Engineer: How does a binder grip a surface where greasy patches sit among charges of both signs? That is the problem on human nucleoredoxin-like protein 2 (NXNL2).

The target sequence is: MVDILGERHLVTCKGATVEAEAALQNKVVALYFAAARCAPSRDFTPLLCDFYTALVAEARRPAPFEVVFVSADGSSQEMLDFMRELHGAWLALPFHDPYRHELRKRYNVTAIPKLVIVKQNGEVITNKGRKQIRERGLACFQDWVEAADIFQNFSV

The starting nanobody is: QLQLVESGGGLVQPGGSLRLSCEASGFTFSDYAMGWYRQAPGKQRELVAFITTGGSTNYADSVKGRFTISRDNAKNTVYLQMNSLRPEDTAIYYCAAGEYTIEWDSGSYEVTYDYWGKGTPVTVSS

The two are predicted to dock like this:
Amino acid sequence: MVDILGERHLVTCKGATVEAEAALQNKVVALYFAAARCAPSRDFTPLLCDFYTALVAEARRPAPFEVVFVSADGSSQEMLDFMRELHGAWLALPFHDPYRHELRKRYNVTAIPKLVIVKQNGEVITNKGRKQIRERGLACFQDWVEAADIFQNFSV
Amino acid sequence: QLQLVESGGGLVQPGGSLRLSCEASGFTFSDYAMGWYRQAPGKQRELVAFITTGGSTNYADSVKGRFTISRDNAKNTVYLQMNSLRPEDTAIYYCAAGEYTIEWDSGSYEVTYDYWGKGTPVTVSS
């Protein structure tokens, strides 16, 4: 993830800070653009949480998958409350990191929610992640991990 | 695969009512926003109403107070109750299923529909 997140730090919903490179290396990364006051974001987030939980949090062999929330919220408190209420145990860019805006521009995100699946070098695997999860469920991850050239056993 | 089949269209006099139905084939119906669109001859297709996965509704100004969209996830069906029909409501009515979003800068709803029905014609004529 050096190419798109470099030496940045990510945060958990509990406020812990982690290094992006260490947290994301050798994983399929989903960039999740969303906001607490956005009704469609609130409608989709539980589906993403179920997907993530099945692949990672409750899996016997966790899949090499991570979500990075890129908040469009108006305050740090709104962002954290949203994460605590509806999100899975994934990561986010810090609210005050201006890189949130650079990622929006890089991936041409004009509307939210948006789920962009990327390789380690930041190349887009798909910008239709929401549709694929909705239509194919967990099966769509097999295509993503193959496209990312990641070779790990996981259980689904 | 999601398929959409509309029914309930027909010929009706001004001031009359019709109820359109759209039955979806698909286990994931509840995960889609659903919409009704209409297209009169020579016109662009326009939104009539949509309903979110959470049940929130949105209507075109021209139909507010006259049309009601609803959904029954147990029956995989979306409805459009059309009351006080006018000749201007004459069109082919299409059911659609897809995703809805909010534009980052404006806060306006946008909808991207992945699936469309073949349409059901509605004619309002004296």

Analyst: Its nonpolar groups need covering without leaving nearby charges unpaired. All structures and binding outcomes here are computed, not measured. Numbering is sequential along each chain, with no antibody scheme.

Engineer: What impact do T53S and W104Y have on binding strength?

Analyst: Predicted strength is about unchanged, so the parent, our best design so far, stays. In CDR2, Ser53 keeps the hydrogen bond to target Asp43. In CDR3, Tyr104 retains the backbone bond to target Thr110 and packs there, but loses tryptophan's reach to Val109 and Ile112. New contacts from binder Tyr100 may compensate.

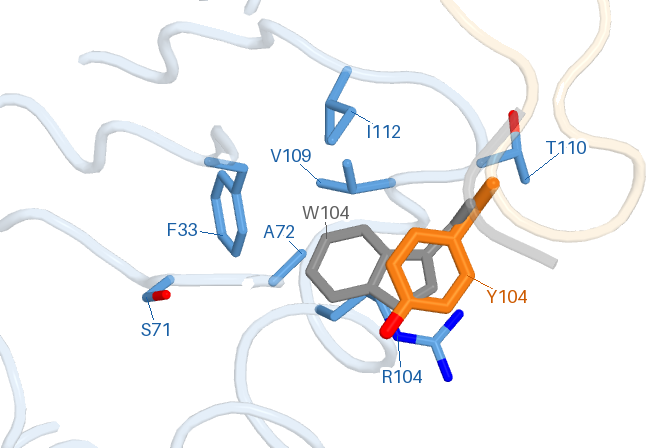
W104Y near target Ala72, Arg104 and Thr110, with the old side chain gray, the new orange and target residues blue. Throughout, dashed lines are the polar contacts of just the one model drawn; the discussion ignores those that don't recur across predictions.

Engineer: Do F50Y and T53S compromise binding relative to the parent?

Analyst: Yes, severely in the prediction, and no reliable pose emerges. Ser53 is tolerated in the previous design, so suspicion falls on F50Y. Binder Phe50 has no stable target contact, however, so contacts cannot explain the drop.

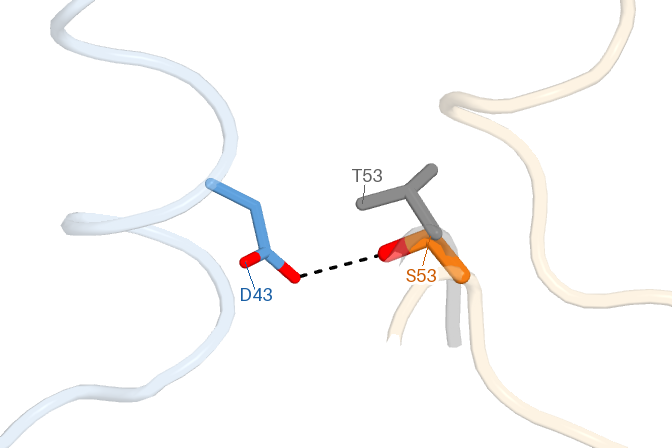
T53S beside target Asp43.

Engineer: Could T53S with E103T give a tighter hold?

Analyst: No, the modelled hold stays similar. Binder Ser53 again bonds to target Asp43, while binder residue 103 only grazes target Thr110 and Ala111, charged or not. Neither edit is kept.

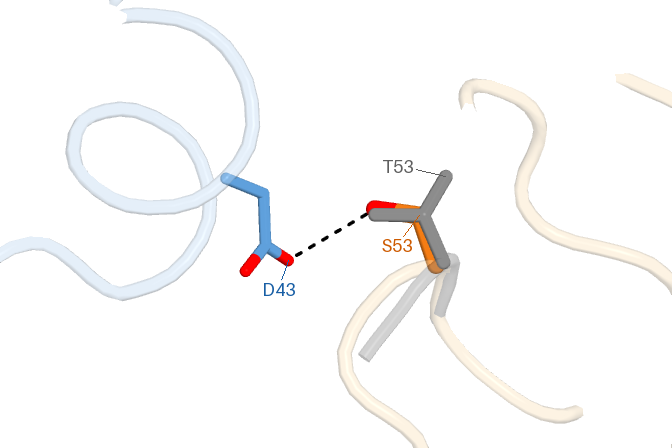
T53S with target Asp43.

Engineer: Following T53S and T112Y, how does the design compare with the parent?

Analyst: It is predicted to bind far worse, with no dependable pose. Binder Thr112 makes no lasting target contact. A bulky ring there might disturb CDR3's shape, but that is inference.

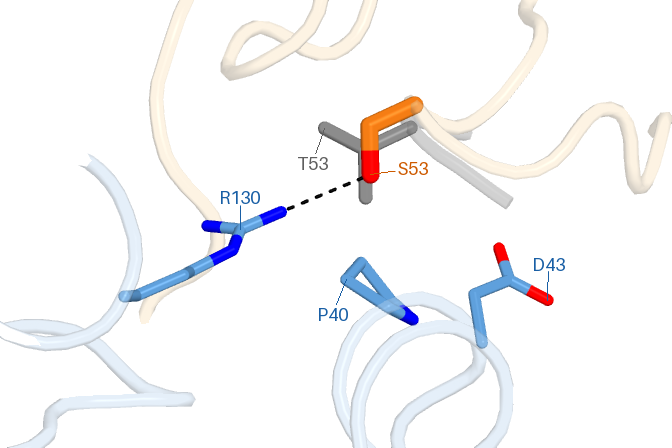
T53S near target Pro40, Asp43 and Arg130, with the old binder laid onto the new pose.

Engineer: What affinity change is expected for T53Y, Y100W and Y113F?

Analyst: A predicted increase, making this the parent. Binder positions 53 and 100 give up their hydrogen bonds to target Asp43, but Trp100 covers target Ala39 as well as Pro40 and makes a backbone bond to Arg130. Binder Asp31 gains salt bridges to target Arg130 and Arg134 and rests against Phe44. Binder Phe113 has no stable contact. The added charge pairing plausibly helps, though no single edit can take credit.

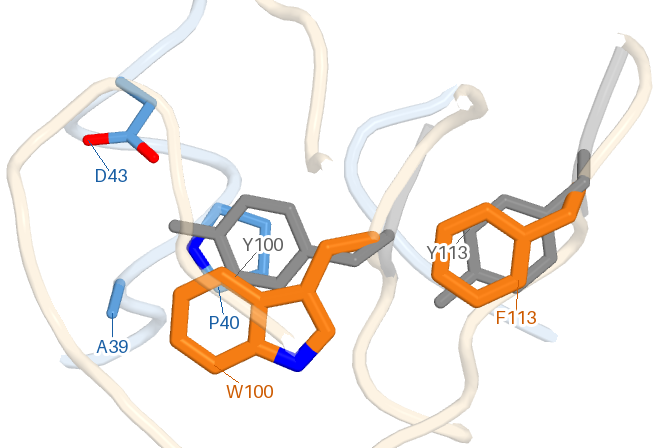
Y100W and Y113F with target Ala39, Pro40 and Asp43.

Engineer: After D31R, Y32R and E99W, does the nanobody bind more or less avidly?

Analyst: Far less avidly, by prediction. Binder Asp31 and Glu99 had both paired with target Arg130 and Arg134; those bridges vanish, as does binder Tyr32's hydrogen bond to target Glu135. The pose shifts, and Trp99 lies against target Phe44 and Leu47. That packing apparently cannot offset removing acids and adding positive charge near arginines.

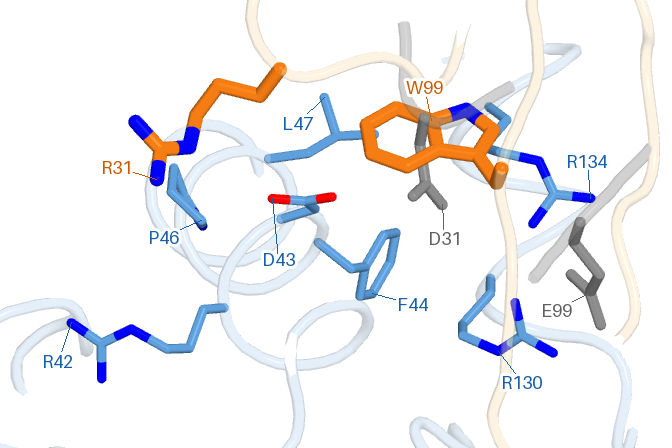
E99W and D31R among target Phe44, Leu47, Arg130 and Arg134.

Engineer: How do Y53R, W100Y and F113Y affect binding strength?

Analyst: Computed strength falls sharply. Binder Arg53 bonds to the backbone of target Asp43, but Tyr100 lacks tryptophan's contacts with target Ala39 and Arg130, and binder Asp31 loses its salt bridges. This is simply the starting sequence with arginine at 53, which may suit this arginine-rich site poorly, although the reversions could contribute.

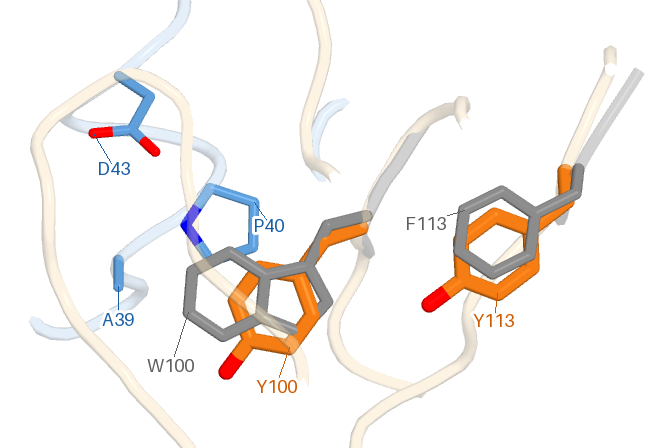
W100Y and F113Y with target Ala39, Pro40 and Asp43.

Engineer: Do S56R, I102M and E103V compromise binding?

Analyst: No, they are a predicted improvement, and all carry forward. Binder Met102 keeps the backbone bond to target Ile112 and contact with Cys38, while trading packing on Pro40 for Ile112. Its flexible, nonpolar chain may fit that patch better. Binder Arg56 and Val103 only brush the target, and binder Tyr109 settles against target Ala39 and Pro40. The contributions cannot be separated.

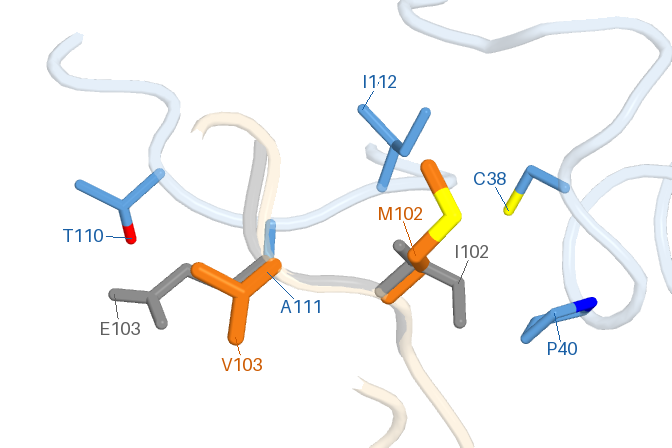
I102M and E103V near target Cys38, Pro40, Ala111 and Ile112.

Engineer: Could D31P and G54N tighten the hold?

Analyst: No, the predicted hold is much looser. Binder Asn54 hydrogen-bonds to target Asp43, as glycine's backbone did. Binder Pro31 makes a backbone bond to target Arg134 but cannot replace aspartate's bridges to Arg130 and Arg134. The missing charge is a likely cause, though binder Tyr32 also loses its bond to target Glu135.

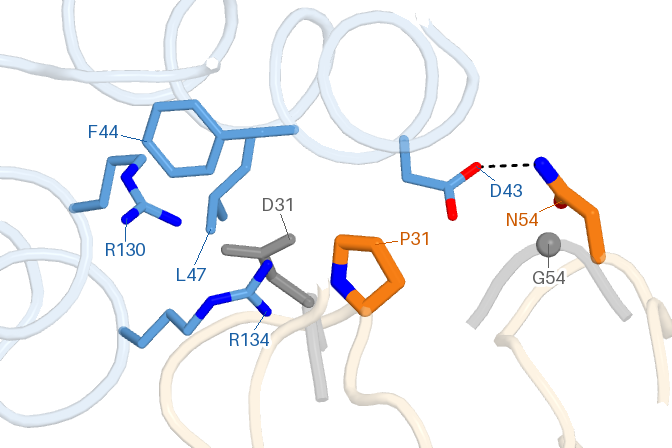
D31P and G54N with target Asp43, Arg130 and Arg134.

Engineer: Following Y53Q and T101L, how does binding compare with the parent's?

Analyst: It is modelled as far worse. Binder Leu101 packs against target Ala111, Ile112 and Pro113, where threonine only skimmed the surface, and Gln53 loses tyrosine's light touch on target Asp43. Meanwhile binder Asp31 loses its salt bridges and its contact with target Phe44. The local gain seems to cost more elsewhere.

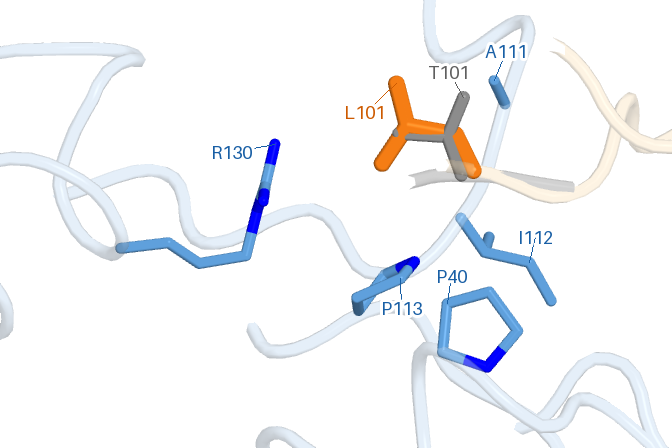
T101L near target Ala111, Ile112 and Pro113.

Engineer: What is the expected affinity change for S30Y and W100Y?

Analyst: A slight predicted increase, and this becomes the parent. In CDR1, Tyr30 lies against target Leu47, a nonpolar surface serine hardly reached. Binder Tyr100 now keeps tryptophan's contacts with target Ala39, Pro40 and Arg130, so either ring seems to serve. Binder Tyr109 also gains a hydrogen bond to the backbone of target Arg37.

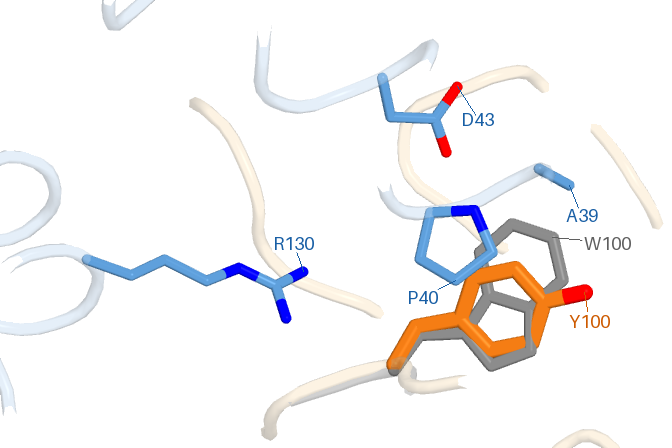
W100Y beside target Ala39, Pro40, Asp43 and Arg130.

Engineer: After Y30S and Y53W, is binding more or less avid?

Analyst: Apparently neither; predicted binding is comparable, and the parent stays. Binder Ser30 now manages contact with target Leu47, and Trp53 presses closer to target Asp43, while binder Tyr109 loses its bond to target Arg37. Gains and losses may cancel.

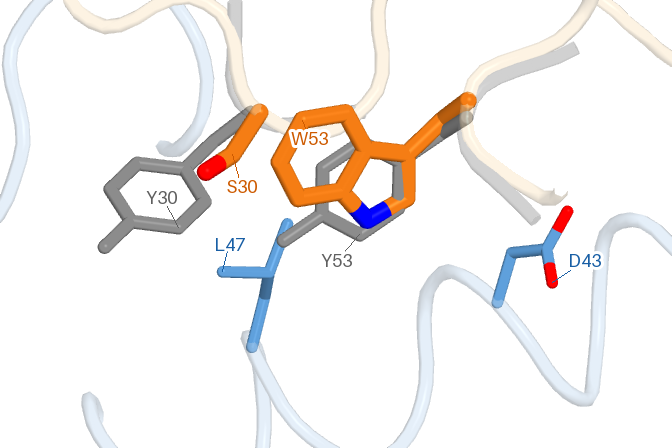
Y30S and Y53W with target Asp43 and Leu47.

Engineer: What does D105P do to binding strength?

Analyst: Computed strength is essentially unaffected, and the edit is not kept. Proline removes binder Asp105's salt bridge to target Arg104 and makes no stable contact itself. That bridge appears dispensable, perhaps because water competes well for those charges.

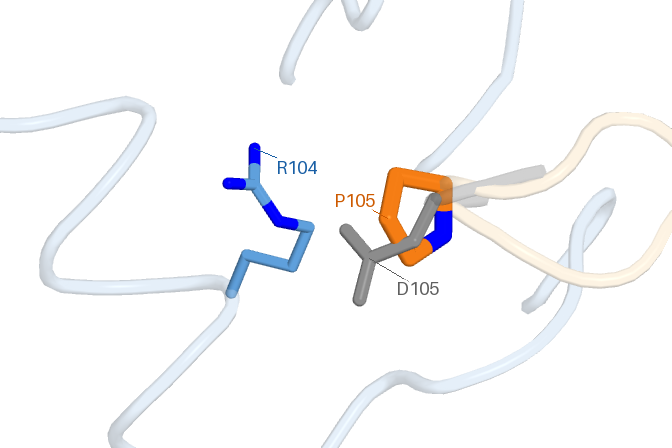
D105P beside target Arg104.

Engineer: Do Y100M, W104F and Y115H compromise binding?

Analyst: Yes, predicted binding is weaker. Binder Phe104 still meets target Ala72 and Arg104 but loses Phe33, Val109 and Ile112. Binder Met100 loses target Ala39, and His115 keeps the hydrogen bond to target Glu135 without tyrosine's packing. Thinner packing across these sites probably adds up, since a smaller ring at 104 is tolerated earlier.

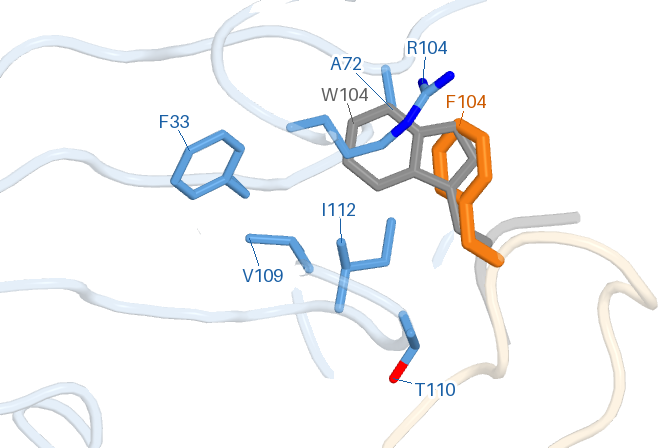
W104F among target Phe33, Ala72, Arg104, Val109 and Ile112.

Engineer: Which design comes out best overall?

Analyst: The one carrying S30Y, T53Y, S56R, I102M, E103V and Y113F, with tyrosine restored at 100. It is predicted to bind far better than the start, through a confidently modelled interface.

Its sequence is: QLQLVESGGGLVQPGGSLRLSCEASGFTFYDYAMGWYRQAPGKQRELVAFITYGGRTNYADSVKGRFTISRDNAKNTVYLQMNSLRPEDTAIYYCAAGEYTMVWDSGSYEVTFDYWGKGTPVTVSS

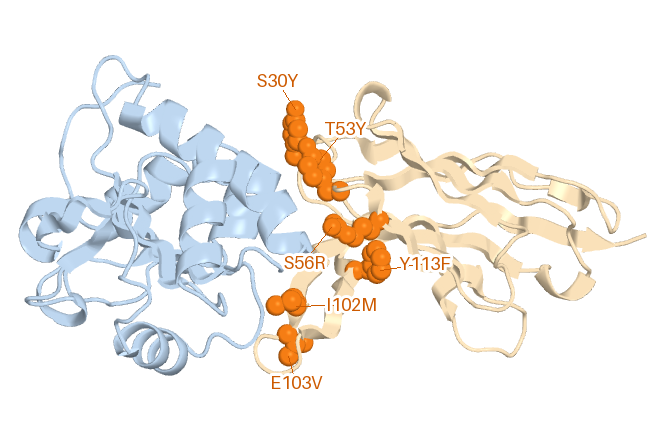
The whole final complex, with the target pale blue, the binder pale orange and side chains differing from the start as orange spheres.

Engineer: So what does this target want from a binder?

Analyst: The predictions favor acids at binder positions 31 and 99, facing target Arg130 and Arg134, and tyrosines at 32 and 115, bonding to target Glu135. In CDR3 they favor an aromatic at 100 and tyrosine at 109 over target Ala39 and Pro40, a nonpolar chain at 102 against target Cys38, and a large aromatic at 104 beside target Ala72 and Arg104. The backbone at 102 and 104 pairs with target Ile112 and Thr110.

Binder positions 30, 103 and 105 look permissive, and 53 accepts small hydroxyl or aromatic side chains. The predictions disfavor designs that lose Asp31's salt bridges, even through edits elsewhere, or thin several aromatic contacts together. Tyrosine at binder 50 or 112 also looks risky, though each appears only alongside another edit.